# Reading a nanobody interface with a Bacillaceae antirepressor domain protein

The target is an antirepressor protein C-terminal domain-containing protein from Bacillaceae.

Target sequence, possibly a single domain: MNQSLVKILLKAKELNQWVPAKFLAKYGIQKVNLLNLEDEDLILTKKSKSDGVQLKLTLKGYHYFNK

Starting nanobody, numbered sequentially along the chain: QVQLQESGGGLVQAGGSLRLSCAASGRTFSTLNMGWYRQAPGKEREFVATIRDTGLTFYADSVKGRFTISRDNAKNTVYLQMNSLKPEDTAVYYCAAADGGSDVTSVFRPDGYDYWGQGTQVTVSS

Computed backbone of the complex, before any changes:
Amino acid sequence: MNQSLVKILLKAKELNQWVPAKFLAKYGIQKVNLLNLEDEDLILTKKSKSDGVQLKLTLKGYHYFNK
Amino acid sequence: QVQLQESGGGLVQAGGSLRLSCAASGRTFSTLNMGWYRQAPGKEREFVATIRDTGLTFYADSVKGRFTISRDNAKNTVYLQMNSLKPEDTAVYYCAAADGGSDVTSVFRPDGYDYWGQGTQVTVSS
């Protein structure tokens, strides 16, 4: 996974902040990547009217990427 | 070279709103990561909000839900909409800019920004 994308997700988890997936497109994240990460319990997703799909690392995800 | 100029500061009563603007000149604005910091008398400069070149935003816990950072690349301007203002928001507010390749972690520290404005005073009376 892109190194900048990982750093953004780690920082957002530290700040307890959801990240709209639309802002991650330049790092190559796609729908299949989100589904895979969700299946592994590494991220949570939600949908909002204003921001579309948003994601946040789970605690498992945070420890997995913070190695 | 980037030059930054803040505006929109002033005196406002608690519960009120202000909108700060920061006009940028020089390098291509759309590639910059932008931030707002504030400094109250006797305190260190404190992170308020940041917006990346992509539009992704982050906020300090103390301002979440009350402040909104935004950018208008056509006008080379970043904004800070401040609602529900409190006396503890009283400070000089500074606009800052960093190159777009800057690490996301660095934009939460003052030393992660290459360019700074002169500041604009915001005073919130009780």

All structures and changes in binding described here are computed predictions, not laboratory measurements.

## CDR2 and CDR3 along the target's N-terminal helix

In the starting binder, F58 of CDR2 rests on target A12, L15 and Q17, and V104 of CDR3 on target K7 and I8. Would F58L with V104L likely compromise the binder's hold?

Prediction: Yes, probably severely, so the starting sequence remains the working design. The mutant has no reliable modelled placement. Both sites stay hydrophobic, which suggests that shape matters at one or both.

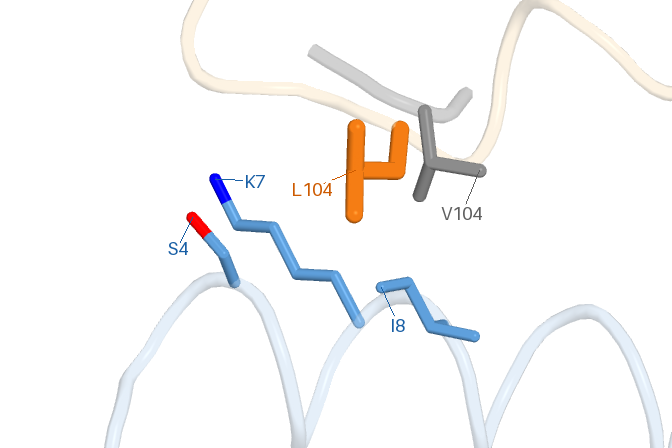
V104L beside target S4, K7 and I8, with the old side chain gray, the new one orange and target residues blue. In every panel, a dashed line is a polar contact in that particular model; the discussion ignores those that don't recur across predictions.

Binder R52 only grazes target Y27, while V104 lies against target K7 and I8. Relative to the working design, is the mutant with R52F and V104P expected to bind more tightly or more loosely?

Prediction: More tightly, and both substitutions are kept. F52 still only grazes Y27. P104 meets target S4 and I8, and binder T105 now reaches target K7. Proline may reshape the loop usefully, but its effect cannot be separated from removing a positive charge near a lysine-rich surface.

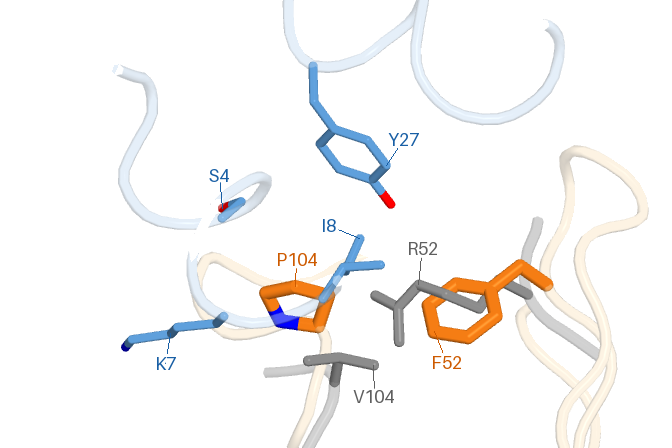
V104P and R52F with target S4, K7, I8 and Y27.

Binder N33, in CDR1, has no consistent target contact, and T105 leans on target K7. Are N33H and T105L predicted to weaken the interaction?

Prediction: No, the modelled interaction tightens greatly, and both join the working design. L105 spans target K7 and K11, while H33 brushes target K26 and Y27. Binder T54 gains a hydrogen bond to the target F23 backbone, the binder G100 backbone gains one to K26, and binder P104 reaches K7. Leucine plausibly suits the lysines' hydrocarbon stems, and histidine may help position the neighboring loops.

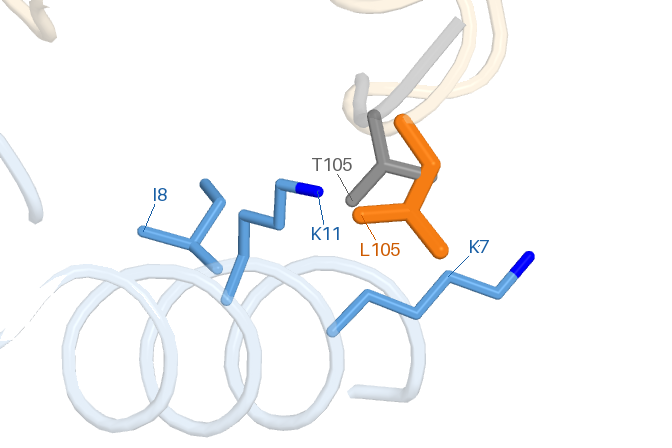
T105L with target K7, I8 and K11.

Binder F58 covers target A12, L15 and Q17, and F108 of CDR3 lies on target K11 and L15. Would F58Q with F108W likely loosen the hold?

Prediction: Yes, probably by a wide margin, and neither is kept. No dependable binding geometry emerges. Glutamine may be too polar for the patch under F58, or tryptophan too bulky at 108.

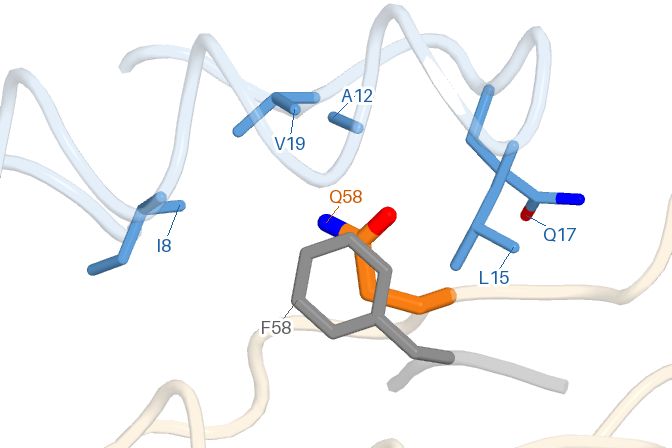
F58Q with target I8, A12, L15, Q17 and V19.

## The loops facing target K7 and K26

Binder T54 hydrogen-bonds to the target F23 backbone and rests against target K26, while L105 spans target K7 and K11. Is the mutant with T54L and L105Y a tighter or a looser predicted binder than the working design?

Prediction: Much looser, so it is set aside. L54 still touches K26 but has no hydroxyl for the hydrogen bond. Y105 keeps both lysine contacts and hydrogen-bonds to target E14, while binder P104 loses K7. The new bond apparently cannot offset what is given up.

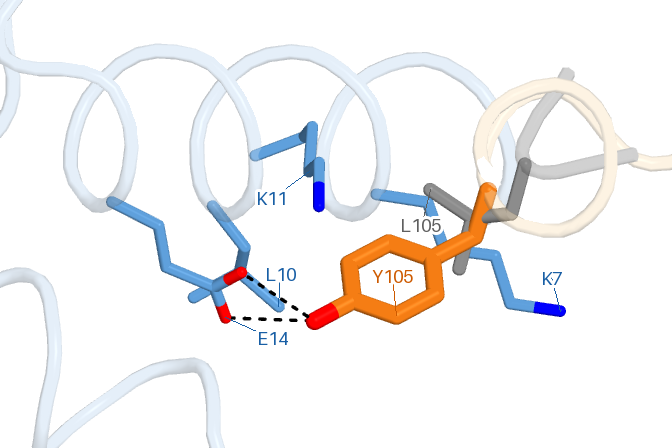
L105Y with target K7, L10, K11 and E14.

Binder P104 sits against target S4, K7 and I8, and its neighbor L105 against target K7 and K11. Are P104L and L105Q expected to weaken the interaction?

Prediction: Yes, the computed interaction weakens sharply, and the working design stands. The mutant's position is too uncertain for contacts to be read. Leucine may fit poorly at 104, and glutamine offers less nonpolar surface at 105.

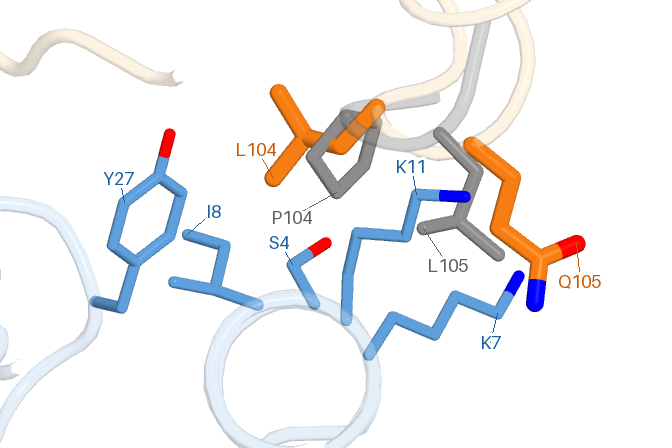
P104L and L105Q with target S4, K7, I8, K11 and Y27.

Binder H33 lightly touches target K26 and Y27, and T54 contacts K26 while bonding to the target F23 backbone. Would H33N with T54V likely compromise the hold?

Prediction: Yes, the hold probably loosens, and both are dropped. N33 makes no lasting contact, and V54 keeps K26 without the hydrogen bond. Valine is nearly threonine's shape, so the missing hydroxyl is a plausible cost, though the reversal at 33 could also be responsible.

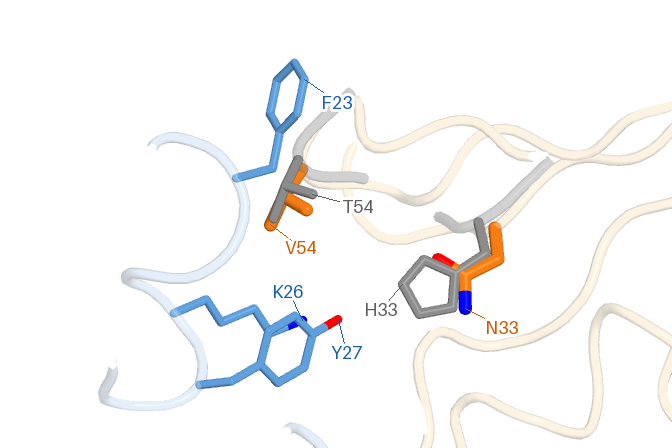
T54V and H33N with target F23, K26 and Y27.

Binder A98, at the base of CDR3, does not consistently touch the target, while P104 meets target S4, K7 and I8. Is the mutant with A98V and P104V expected to be tighter or looser than the working design?

Prediction: Tighter, and it becomes the working design. V104 keeps proline's partners and adds target Y27, and binder L56 now reaches target I8. V98 has no steady contact, so any contribution is probably indirect. Valine reaches further at 104 than it did at the start, suggesting that its fit depends on the surrounding residues.

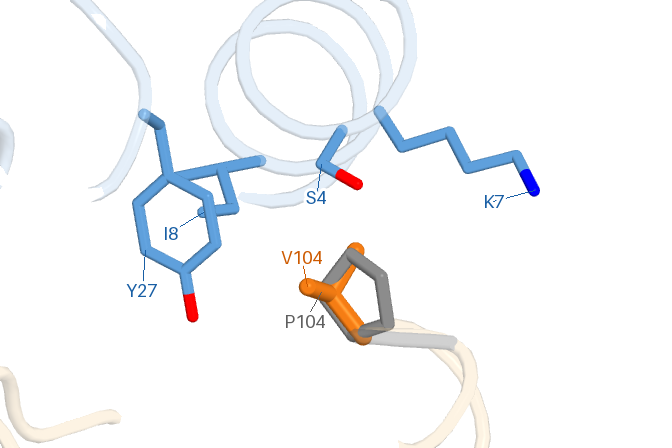
P104V with target S4, K7, I8 and Y27.

## The CDR2 contact surface

Binder L56 nestles against target I8, V19 and F23, and L105 now rests on target K7 alone. Are L56V and L105Q predicted to weaken the interaction?

Prediction: Yes, a large loss is expected, and neither is retained. The mutant cannot be placed with confidence. Valine may be too short to span the hydrophobic patch, but L105Q also appeared in an earlier steep decline and could account for this one.

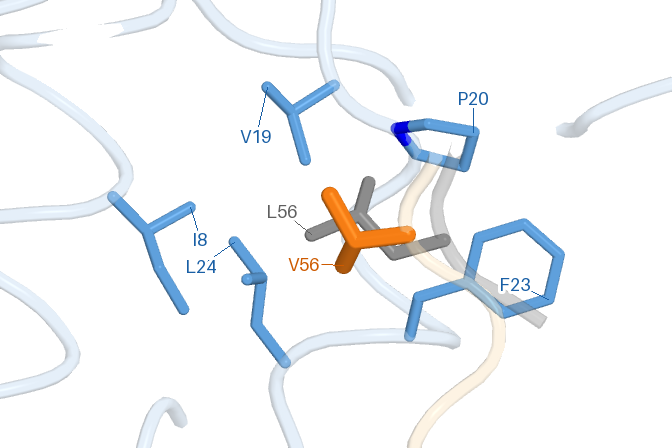
L56V with target I8, V19, P20, F23 and L24.

Binder D53 forms a salt bridge with target K26, and F58 lies over target A12, L15 and Q17. Would D53Y with F58E likely undermine the hold?

Prediction: Yes, probably drastically, so the working design is unchanged. No trustworthy complex is obtained. Tyrosine cannot form the salt bridge, and glutamate would bring charge to a largely nonpolar patch. Either could be costly.

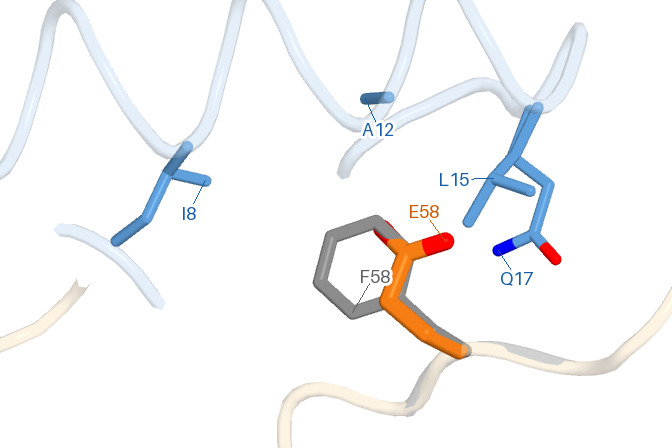
F58E, laid onto the working design's pose, with target I8, A12, L15 and Q17.

## CDR1 and the hydrophobic side chains of CDR3

Binder H33 skims target K26 and Y27, and V104 fits among target S4, K7, I8 and Y27. Is the mutant with H33E and V104I predicted to bind more tightly or more loosely than the working design?

Prediction: Far more loosely, and it is discarded. E33 finds no stable partner, even with K26 nearby, and I104 retains only K7 and I8. The hydrogen bonds from binder T54 and G100 disappear. The new charge or the extra bulk may shift how the loops sit.

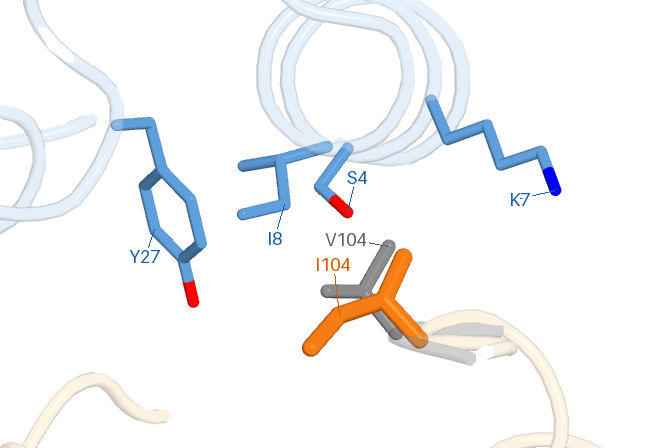
V104I with target S4, K7, I8 and Y27.

Binder L105 lies along target K7, and F108 along target K11. Are L105W and F108D expected to weaken the interaction?

Prediction: Yes, modelled binding falls steeply, and neither is kept. D108 stays against K11 and forms a salt bridge with it, while W105 moves to target I8. Binder F52 gains I8 and V107 gains K11, but binder L56 loses I8, and the T54 and G100 hydrogen bonds vanish. This rearrangement seems to cost more than the charge pair returns.

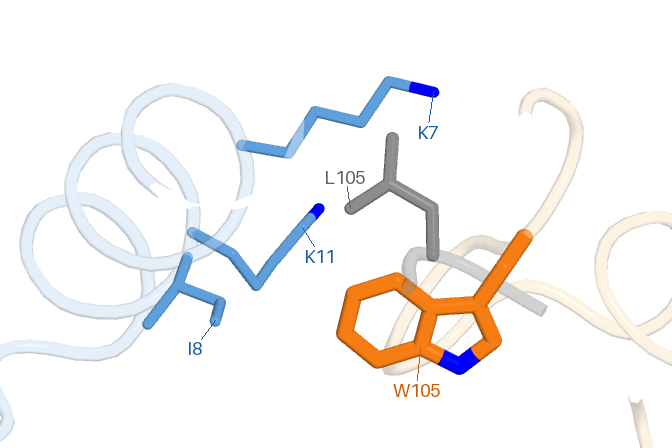
L105W with target K7, I8 and K11.

Binder H33 makes glancing contact with target K26 and Y27, and F108 presses on target K11. Would H33L with F108L likely compromise the hold?

Prediction: Yes, probably heavily, and the working design stays. With no reliable placement, contacts cannot explain the result. Both substitutions replace a flat ring with a branched chain, so ring shape may matter at either site.

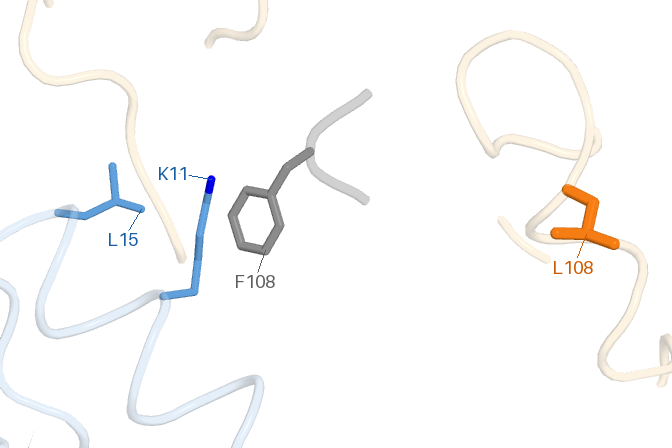
F108L, superimposed on the working design's pose, with target K11 and L15.

## The CDR2 patch and the polar contacts around it

Binder G55 has only faint contact with target F23, while F58 covers target A12, L15 and Q17. Is the mutant with G55Y and F58I a tighter or a looser predicted binder than the working design?

Prediction: Much looser, so it is not carried forward. Y55 settles against F23 and binder K64 gains a hydrogen bond to the target N16 backbone, but I58 touches only Q17. Uncovering A12 and L15 plausibly outweighs the gains, although replacing a flexible glycine may also strain the loop.

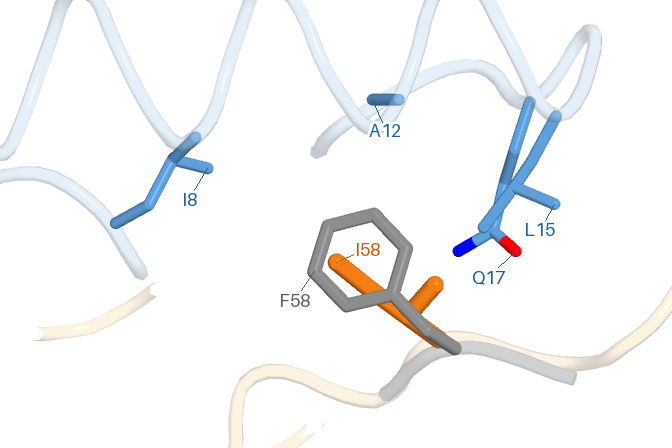
F58I with target I8, A12, L15 and Q17.

Binder H33 just reaches target K26 and Y27, and Y113 of CDR3 has no regular target contact. Are H33N and Y113E predicted to weaken the interaction?

Prediction: Yes, the computed interaction weakens, and both are left out. Neither new residue steadily touches the target. Binder D103 gains packing against target K7, but binder L56 loses target I8, and the T54 and G100 hydrogen bonds break. This fits an indirect supporting role for H33, though Y113E may contribute.

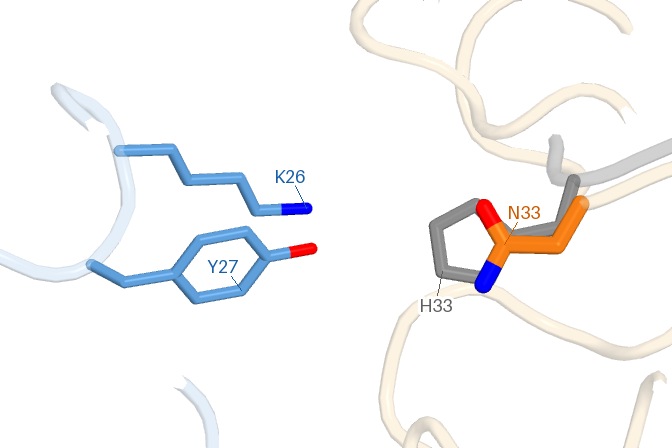
H33N with target K26 and Y27.

Binder L56 contacts target I8, V19 and F23, alongside F58 on target A12, L15 and Q17. Would L56D with F58L likely loosen the hold?

Prediction: Yes, probably greatly, leaving the working design as it is. The modelled arrangement is uncertain. Burying aspartate among hydrophobic residues would be expensive, and leucine may not cover the area that the phenylalanine ring does.

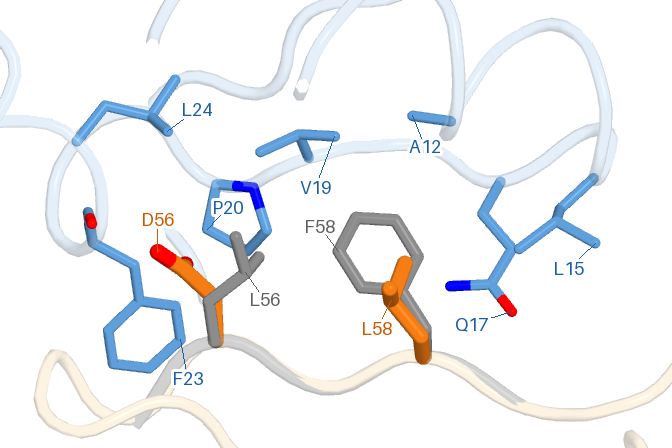
F58L and L56D, laid onto the working design's pose, with target A12, L15, Q17, V19, P20, F23 and L24.

The same binder sites, L56 on target I8, V19 and F23 and F58 on target A12, L15 and Q17, can trade side chains. Is the mutant with L56F and F58L expected to be tighter or looser than the working design?

Prediction: Far looser, and the swap is rejected. No convincing binding mode is found. Since overall composition is unchanged, the location of each hydrophobic shape appears to matter.

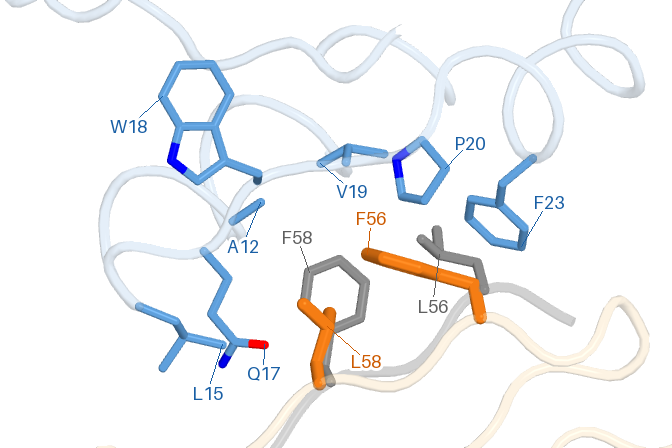
L56F and F58L with target A12, L15, Q17, W18, V19, P20 and F23.

In CDR3, the backbone of binder G100 hydrogen-bonds to target K26, and D103 forms a salt bridge with target K7. Are G100N and D103I predicted to weaken the interaction?

Prediction: Yes, a major weakening is expected, and neither is adopted. The mutant's contacts cannot be assigned reliably. Isoleucine removes the charge that pairs with K7, and asparagine may disfavor a backbone shape that glycine allows.

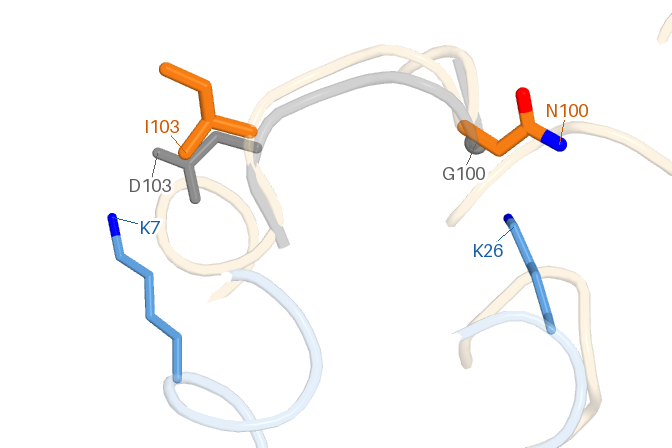
G100N and D103I with target K7 and K26.

## What the target wants from a binder

The best design carries N33H, R52F, A98V and T105L, with valine restored at 104. It is predicted to bind far better than the start, and its interface is modelled with confidence.

Final sequence: QVQLQESGGGLVQAGGSLRLSCAASGRTFSTLHMGWYRQAPGKEREFVATIFDTGLTFYADSVKGRFTISRDNAKNTVYLQMNSLKPEDTAVYYCAAVDGGSDVLSVFRPDGYDYWGQGTQVTVSS

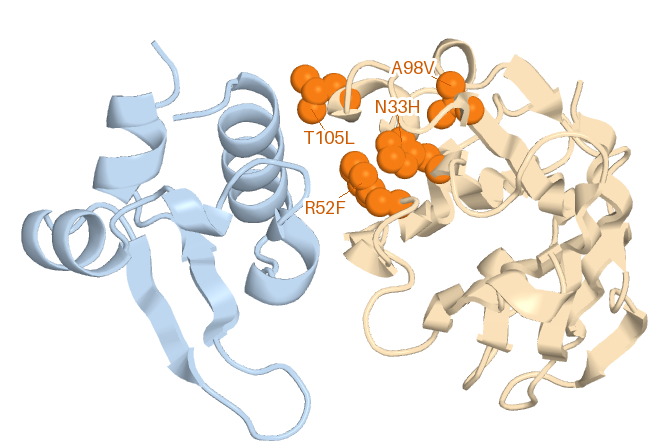
The whole final complex, with the target pale blue, the binder pale orange and side chains that differ from the start as orange spheres.

The predictions favor closely fitted hydrophobic side chains. In CDR2, that means L56 against target I8, V19 and F23, and the F58 ring over target A12, L15 and Q17. Every mutant that replaces F58 is predicted to bind far more weakly. In CDR3, it means a compact V104 among target S4, K7, I8 and Y27, with L105 on target K7 and F108 on target K11.

They also favor keeping the surrounding polar contacts. Acidic binder residues D53 and D103 pair with target K26 and K7, respectively. The side chains of binder T54 and framework K64 hydrogen-bond to the target backbone at F23 and L15, and binder T57 and G100 make backbone hydrogen bonds to target Q17 and K26. Binder H33, F52 and V98 accompany the gains with little or no direct contact.

The predictions disfavor polar or charged replacements at the hydrophobic sites, bulkier residues at 104 and 105, and losing the T54 hydroxyl, the H33 ring or either aspartate. A new hydrogen bond or salt bridge is not expected to pay for disturbed packing. Because the substitutions all come in pairs, these preferences for individual positions remain inferences.